User: The target is a TIGR02954 family RNA polymerase sigma-70 factor from Bacillales.

Target sequence: MKELNLIKKSIKGNKGCLEELLVINGDQLYRTAYLYVRNREDALDVVQETSYKAFLSIGKLKNEEFFLTWLTKILINCSYDVLKKSKKELPLNNMIELTADKREKREEILDLLEAINSLDKKHKNAIILFYFHDLPISEVANVMNIPESTVKTYLSRGKDRLKKLLGGMNCNGEKIISRSI

Starting minibinder: MEELARKFKDKYGPENLEAFIVLVLVFASEEQPRKRKENGEDDLEKMVLAEKEAFREGRRIFLELARQ

This is the structural model for those sequences.
């Protein structure tokens, strides 16, 4: 069944079709939420809350062509709601069973992801939506309610900031002060 | 790109796609701005689109390596 037809039926009240759409998009929703909350349990909570709000409001979607933009707006809002409640950093005690070498590598991974989260909100949203959520510029602009030219500027500035934050790493992703290889 | 993806996967494991993409983002921007600075006002749009295509390719390669 084509995704557009599923959306049309969902708007008319078919809950099974909306459930199928949420399953189809589930991995992407989770990955995007994870970038915001950096915690598996919180990311699952974001996806669950996004799904719940989608069921409540899908009937108000006037044009089925805007489904992805509409769902993404809900996801972003839920991500920030969960982030505000959590205040959680990724705890080091999740590494108790890891060797020292594996703990160092996990910390390097977390530093890469934390660079995204250290960006100003507008730059972070643009980077996540365009590069990780894989939206075209026009859809990012719609989600963020800004002109396309502004999205391009935020992407450039966000990228420059990431480059400065991560500029001490080599192409293998190692920190400049951590030369264990 | 494929060599970078393979080295990253071997070092950090196949579950770290998002971190790999962060690395590609930093890497791709350094190369393309230096090579394409002469095109005037639409340079920003062309750079952004070219970098996204590199991202899509890197993501595809990494996911393929992660399956095997």
């Amino acid at each position: 069944m084509k995704e557009l037809n599923l959306i049309k039926k969902s708007i008319k009240g078919n809950k099974g079709c909306l459930e199928e759409l949420l399953v189809i998009n589930g991995d992407q929703l989770y990955r995007t939420a994870y970038l915001y909350v950096r915690n598996r349990e919180d990311a699952l909570d974001v996806v669950q809350e996004t799904s719940y709000k989608a069921f409540l409001s899908i009937g108000k979607l006037k044009n089925e062509e805007f489904f992805l933009t509409w769902l993404t707006k809900i996801l972003i809002n839920c991500s920030y709601d969960v982030l505000k409640k959590s205040k959680k950093e990724l705890p080091l005690n999740n590494m108790i069973e890891l060797t020292a070498d594996k703990r160092e590598k996990r910390e390097e991974i977390l530093d890469l992801l934390e660079a995204i989260n250290s960006l100003d909100k507008k730059h972070k949203n643009a980077i996540i939506l365009f590069y990780f959520h894989d939206l075209p510029i026009s859809e990012v602009a719609n989600v963020m309610n800004i002109p396309e030219s502004t999205v391009k500027t935020y992407l450039s500035r966000g990228k420059d900031r990431l480059k400065k934050l991560l500029g001490g790493m080599n192409c293998n992703g190692e920190k400049i002060i951590s030369r264990s290889i | 790109m494929e060599e970078l993806a393979r080295k990253f996967k071997d070092k950090y494991g196949p579950e770290n796609l998002e971190a790999f993409i962060v690395l590609v983002l930093v890497f791709a921007s350094e190369e393309q701005p230096r090579k394409r600075k002469e095109n005037g006002e639409d340079d920003l749009e062309k750079m952004v689109l070219a970098e996204k295509e590199a991202f899509r390719e890197g993501r595809r390669i990494f996911l393929e390596l992660a399956r095997q």

Advisor: Every structure and every effect on binding here is a computational prediction, not a measurement.

User: With the starting binder as the template, what does L4F do?

Advisor: Leu4, in helix 1, only grazes the target's Cys171. The substitution is predicted to leave binding about the same, so the template stays. Phe4 reaches target Ile177 and Ile181, but binder Phe8 loses target Leu112, which may cancel any gain.

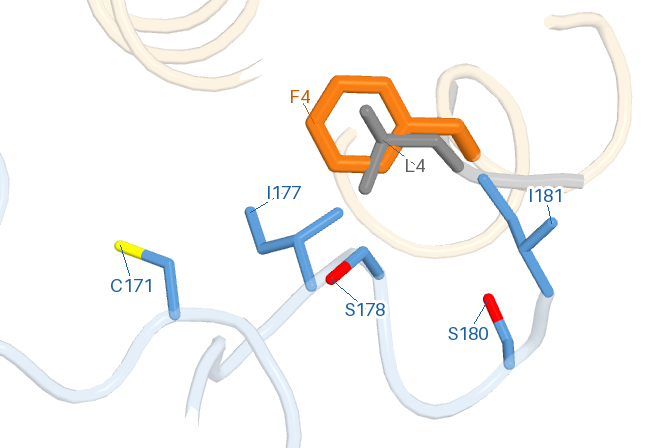
L4F near target Cys171, Ile177 and Ile181, with the old side chain gray, the new one orange and target residues blue. These views use one predicted model apiece and draw its polar contacts as dashes; only those that persist from model to model count as bonds in the text.

User: What about V22R with R56N?

Advisor: Val22, in helix 2, rests against target Leu112, Ile116 and Phe132, while Arg56, in helix 3, forms a salt bridge with target Asp134. The calculation strongly disfavors the pair and cannot place the binder reliably. Burying a charge among hydrophobic residues is a likely cause, though removing the salt bridge may also matter.

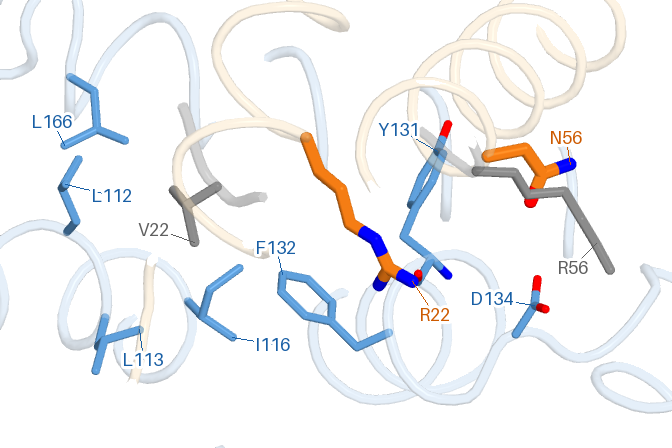
V22R and R56N overlaid on the template's pose, near target Leu112, Ile116, Phe132 and Asp134.

User: And N16L with L44V?

Advisor: Asn16, in a loop, touches target Ile109, and Leu44, in helix 3, touches target Lys152. This step is predicted to diminish binding sharply. No dependable complex emerges, so there are no contacts to show which substitution is responsible.

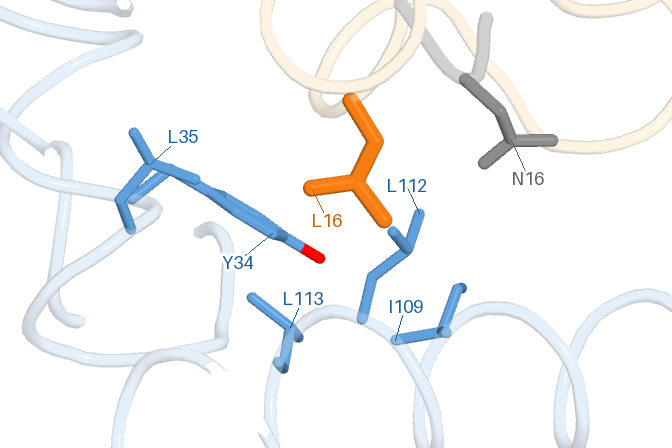
N16L near target Ile109, Leu112 and Leu113.

User: How do F8K and Y12S fare?

Advisor: Both sit in helix 1. Phe8 lies against target Ile109 and Leu112, while Tyr12 meets target Lys105, Glu108 and Ile109 and hydrogen-bonds to that glutamate. The pair is heavily disfavored by the calculation, and the binder's placement becomes uncertain. Lysine and serine probably cannot cover this target helix as the aromatic rings do.

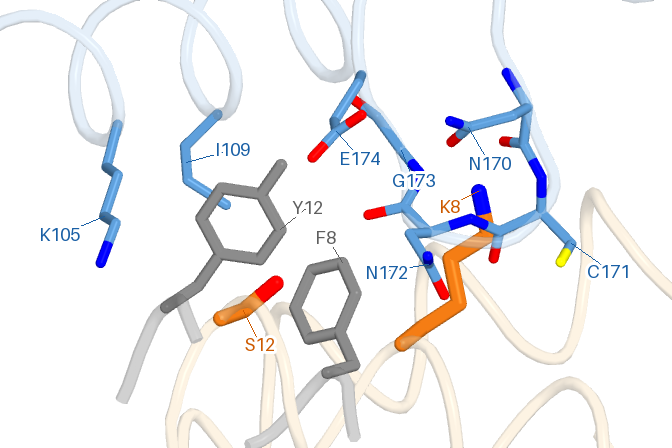
F8K and Y12S overlaid on the template's pose, near target Lys105, Ile109 and Cys171.

User: What happens with N16V and E51Q?

Advisor: Asn16 touches target Ile109. Glu51, in helix 3, hydrogen-bonds to target Tyr131 and forms a salt bridge with target Lys159. Predicted binding diminishes greatly, again without a trustworthy complex. The lost charge may matter, or the loop may need asparagine's backbone preferences, since both steps replacing it fare badly.

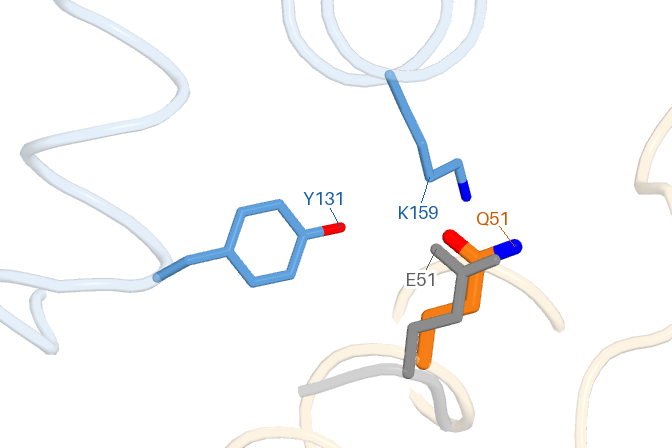
E51Q overlaid on the template's pose, beside target Tyr131 and Lys159.

User: What does I21L do?

Advisor: Ile21, in helix 2, leans on target Phe132. The substitution is predicted to boost binding greatly, and this variant becomes the template. Leu21 meets the same ring, which binder Phe55 now touches too. Leucine suits a helix better and may let the neighbors settle more snugly, although the contacts change too little to explain so large an effect.

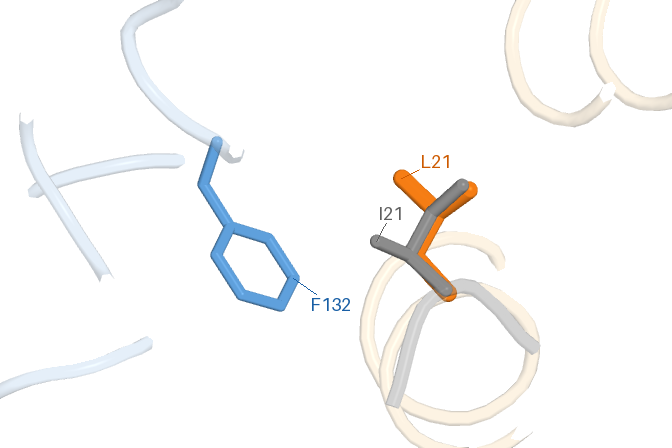
I21L beside target Phe132.

User: How about F27Y with R59V?

Advisor: In this template, Phe27 of helix 2 has no persistent target contact, while Arg59 of helix 3 hydrogen-bonds to the backbone of target Tyr131 and Phe132. The calculation disfavors the pair. Neither new residue holds on to the target, and binder Glu18 loses its salt bridge to target Arg31. Valine's side chain cannot donate hydrogen bonds, a plausible cause, though Tyr27 may contribute.

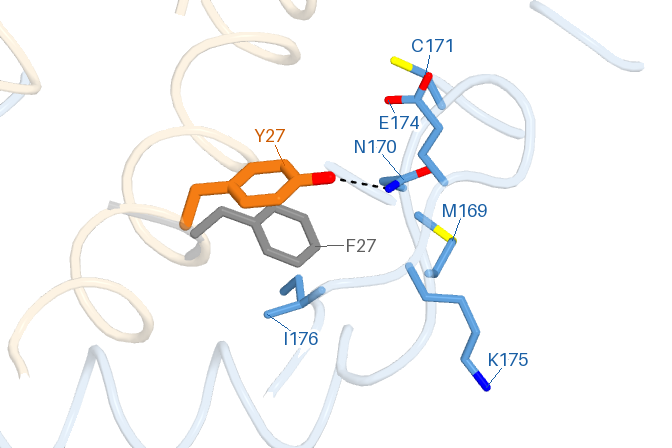
F27Y near target Met169, Cys171 and Ile176.

User: And L17A with E45D?

Advisor: Leu17, in helix 2, touches target Arg31, and Glu45, in helix 3, forms a salt bridge with target Lys152. Predicted binding is essentially unchanged, so neither is kept. Ala17 falls out of contact, while Asp45 preserves the bridge, suggesting that a shorter acid can serve there.

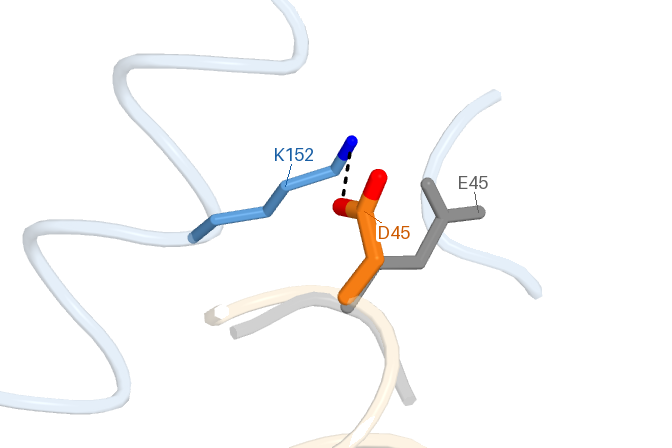
E45D beside target Lys152.

User: What comes of A19L with E51Q?

Advisor: Ala19, in helix 2, sits against target Ile109 and Leu112, and Glu51 links to target Tyr131 and Lys159. This step is predicted to diminish binding. Leu19 adds target Leu113, and Gln51 keeps the hydrogen bond but loses the salt bridge. Among other shifts, binder Phe8 loses target Ile109 and binder Leu25 loses target Leu162. Either crowding or the missing charge could be responsible.

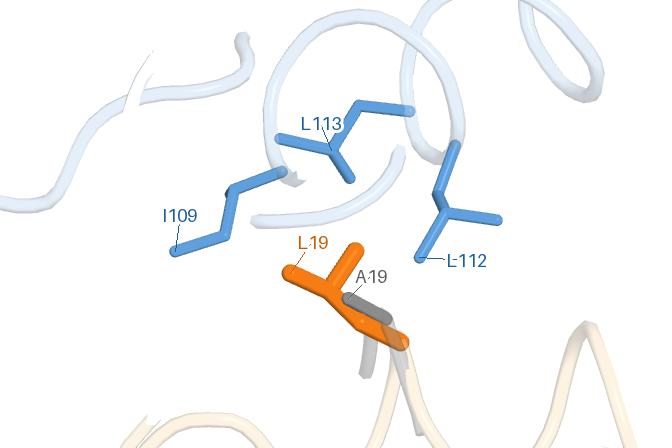
A19L among target Ile109, Leu112 and Leu113.

User: What about E15Q with L17A?

Advisor: Glu15, in the loop, has no lasting target contact, and Leu17 touches target Arg31. The combination is disfavored by the calculation. Neither replacement engages the target. Because L17A is tolerated alongside E45D, suspicion falls on E15Q or the pairing, but the contacts do not explain the difference.

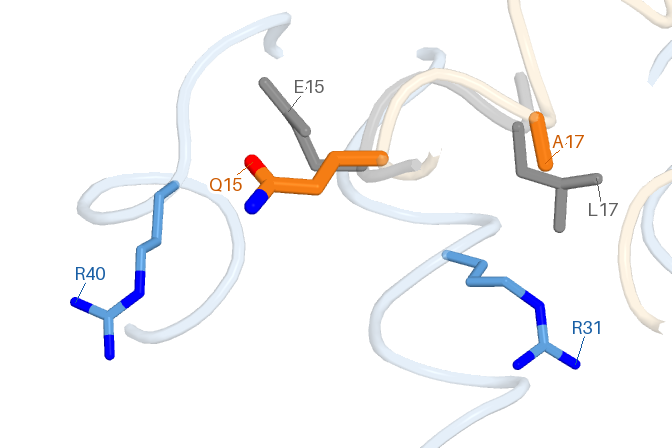
E15Q and L17A near target Arg31 and Arg40.

User: What does L44R do?

Advisor: Leu44 lies against target Lys152. The calculation is indifferent to the substitution, and the template stays. Arg44 makes no stable target contact, so the leucine's contribution looks dispensable. That hints that N16L matters more than L44V in their shared step, although the template and replacement differ.

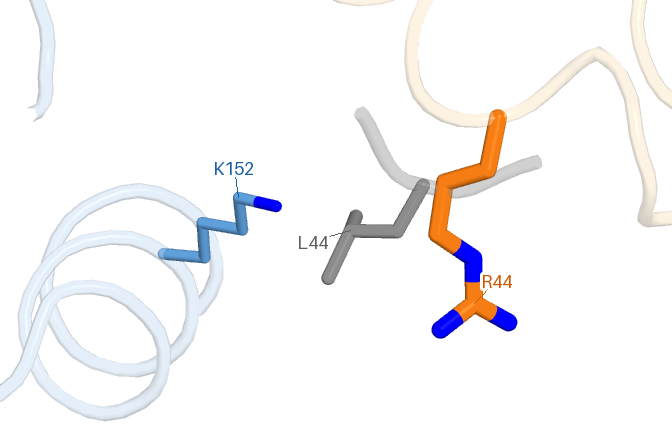
L44R beside target Lys152.

User: How do V48F and F55M fare?

Advisor: Both are in helix 3, where Val48 touches target Phe130 and Phe55 touches target Tyr131 and Phe132. The calculation favors the pair, and both enter the template. Phe48 spans target Phe130, Lys152, Leu155, Ser156 and Lys159, while Met55 keeps its predecessor's partners. The ring probably fills space that valine leaves open, though neither substitution is tested alone.

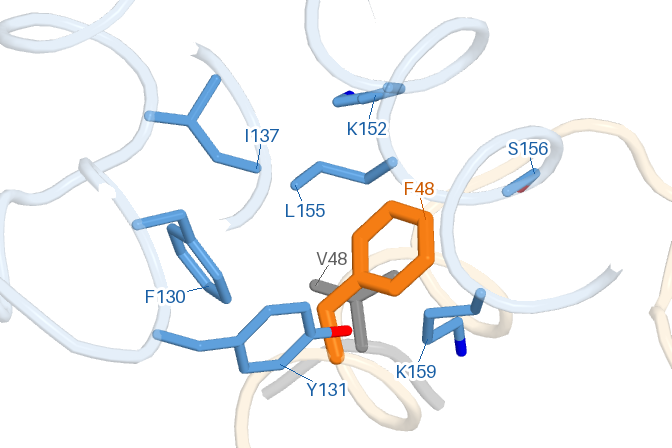
V48F among target Phe130, Lys152, Leu155, Ser156 and Lys159.

User: And E18V?

Advisor: Glu18, in helix 2, contacts target Arg31, Tyr34 and Leu35, with a salt bridge to the arginine. Binding is predicted to hold about level, so Glu18 stays. Valine touches the same residues without the bridge, suggesting that nonpolar contact can stand in for charge here.

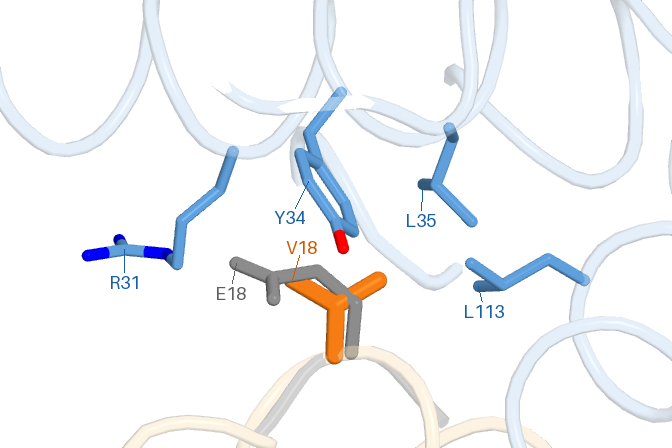
E18V beside target Arg31, Tyr34 and Leu35.

User: What happens with L25M and E51Q?

Advisor: Leu25, in helix 2, now touches target Tyr131, and Glu51 still engages target Tyr131 and Lys159. The step is expected to diminish binding. Met25 adds target Ile127, Phe132 and Lys159, and Gln51 trades the salt bridge for a hydrogen bond. Binder Val26 loses target Leu166, and binder Ser29 and Glu30 lose target Lys163. Every step containing E51Q is disfavored, which points to the charge, though another substitution always accompanies it.

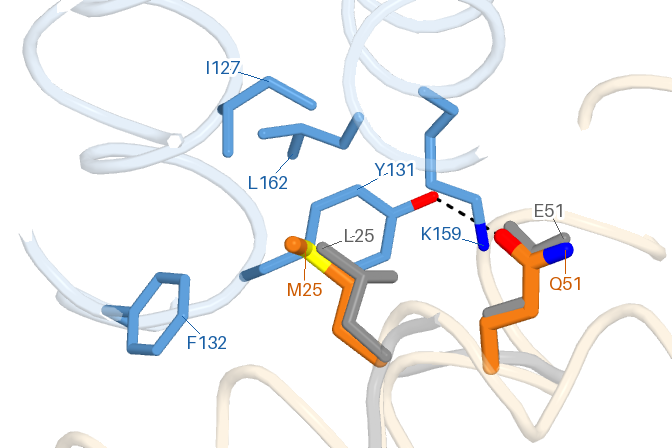
L25M and E51Q near target Ile127, Tyr131, Phe132 and Lys159.

User: How about L63R?

Advisor: Leu63, in helix 3, just brushes target Arg31. The substitution is neutral in the calculation and is not carried forward. Arg63 forms a salt bridge with target Asp27 but sits near the target's positive Arg31, so attraction and repulsion may cancel.

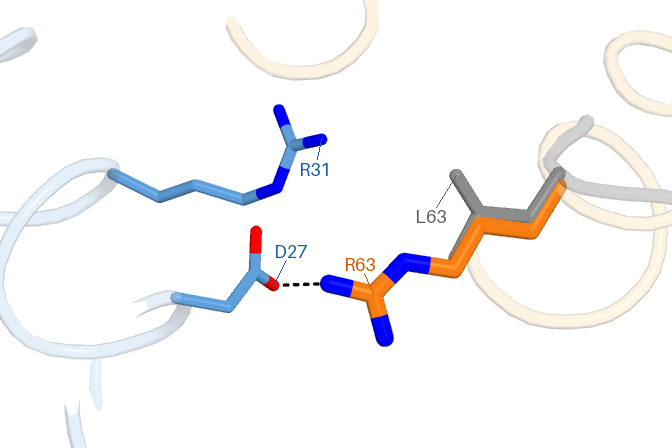
L63R near target Asp27 and Arg31.

User: What do L4P and P33E do?

Advisor: Neither Leu4 in helix 1 nor Pro33 in helix 2 keeps a target contact in this template. The pair is predicted to boost binding, and both are kept. Pro4 touches target Ile181, Glu33 skims target Lys163, and binder Ser29 gains a hydrogen bond to that lysine. Replacing Pro33 may steady the helix while adding a complementary charge. Phe4 also reaches target Ile181 without benefit, so that contact alone seems insufficient, but the credit cannot be divided.

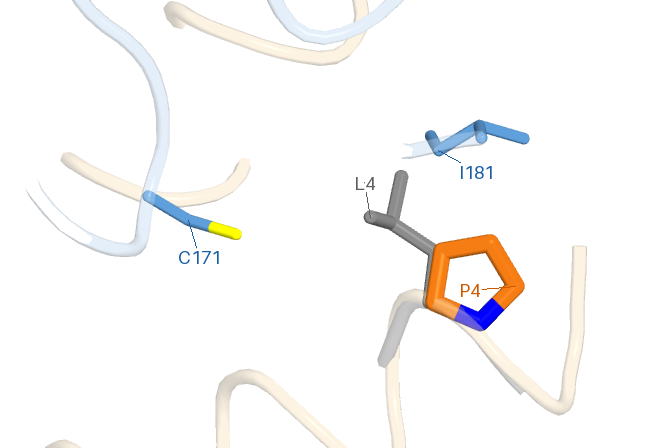
L4P near target Cys171 and Ile181.

User: Which design ranks highest overall?

Advisor: The one carrying L4P, I21L, P33E, V48F and F55M, which the calculation strongly favors over the start.

Its sequence: MEEPARKFKDKYGPENLEAFLVLVLVFASEEQERKRKENGEDDLEKMFLAEKEAMREGRRIFLELARQ

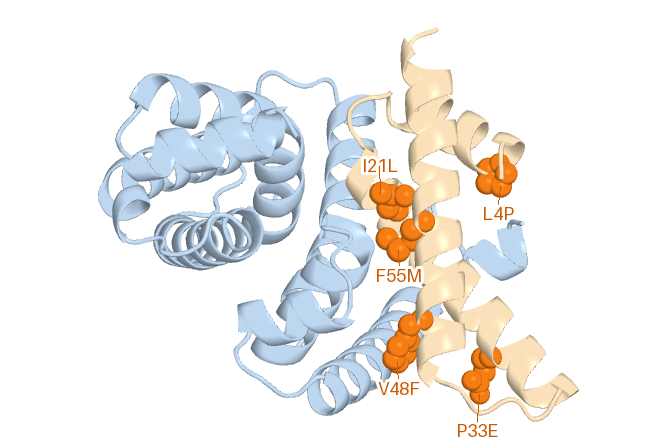
The final complex, with the target pale blue, the binder pale orange and side chains that differ from the start as orange spheres.

User: What does this target want from a binder?

Advisor: The predictions favor hydrophobic coverage of target Phe130, Tyr131 and Phe132. Binder Leu21 has the clearest support, followed by Phe48 and Met55 together. They also favor keeping the binder's aromatic Phe8 and Tyr12 and compact Ala19 and Val22 along the target helix bearing Ile109, Leu112 and Ile116.

Around that core, the preferred design pairs binder Glu51 with target Lys159, an acid at binder position 45 with target Lys152, binder Lys52 and Arg56 with target Asp134, and binder Arg59 with the target backbone. Binder Pro4 and Glu33 are favored jointly, while positions 18, 44 and 63 tolerate the single substitutions tried.

The predictions argue against a charge at binder position 22, a hydrophobic replacement for Asn16, extra bulk at 19, stripping helix 1 of its rings, and neutralizing Glu51 or Arg59. Each of these cautions is inferred from paired substitutions.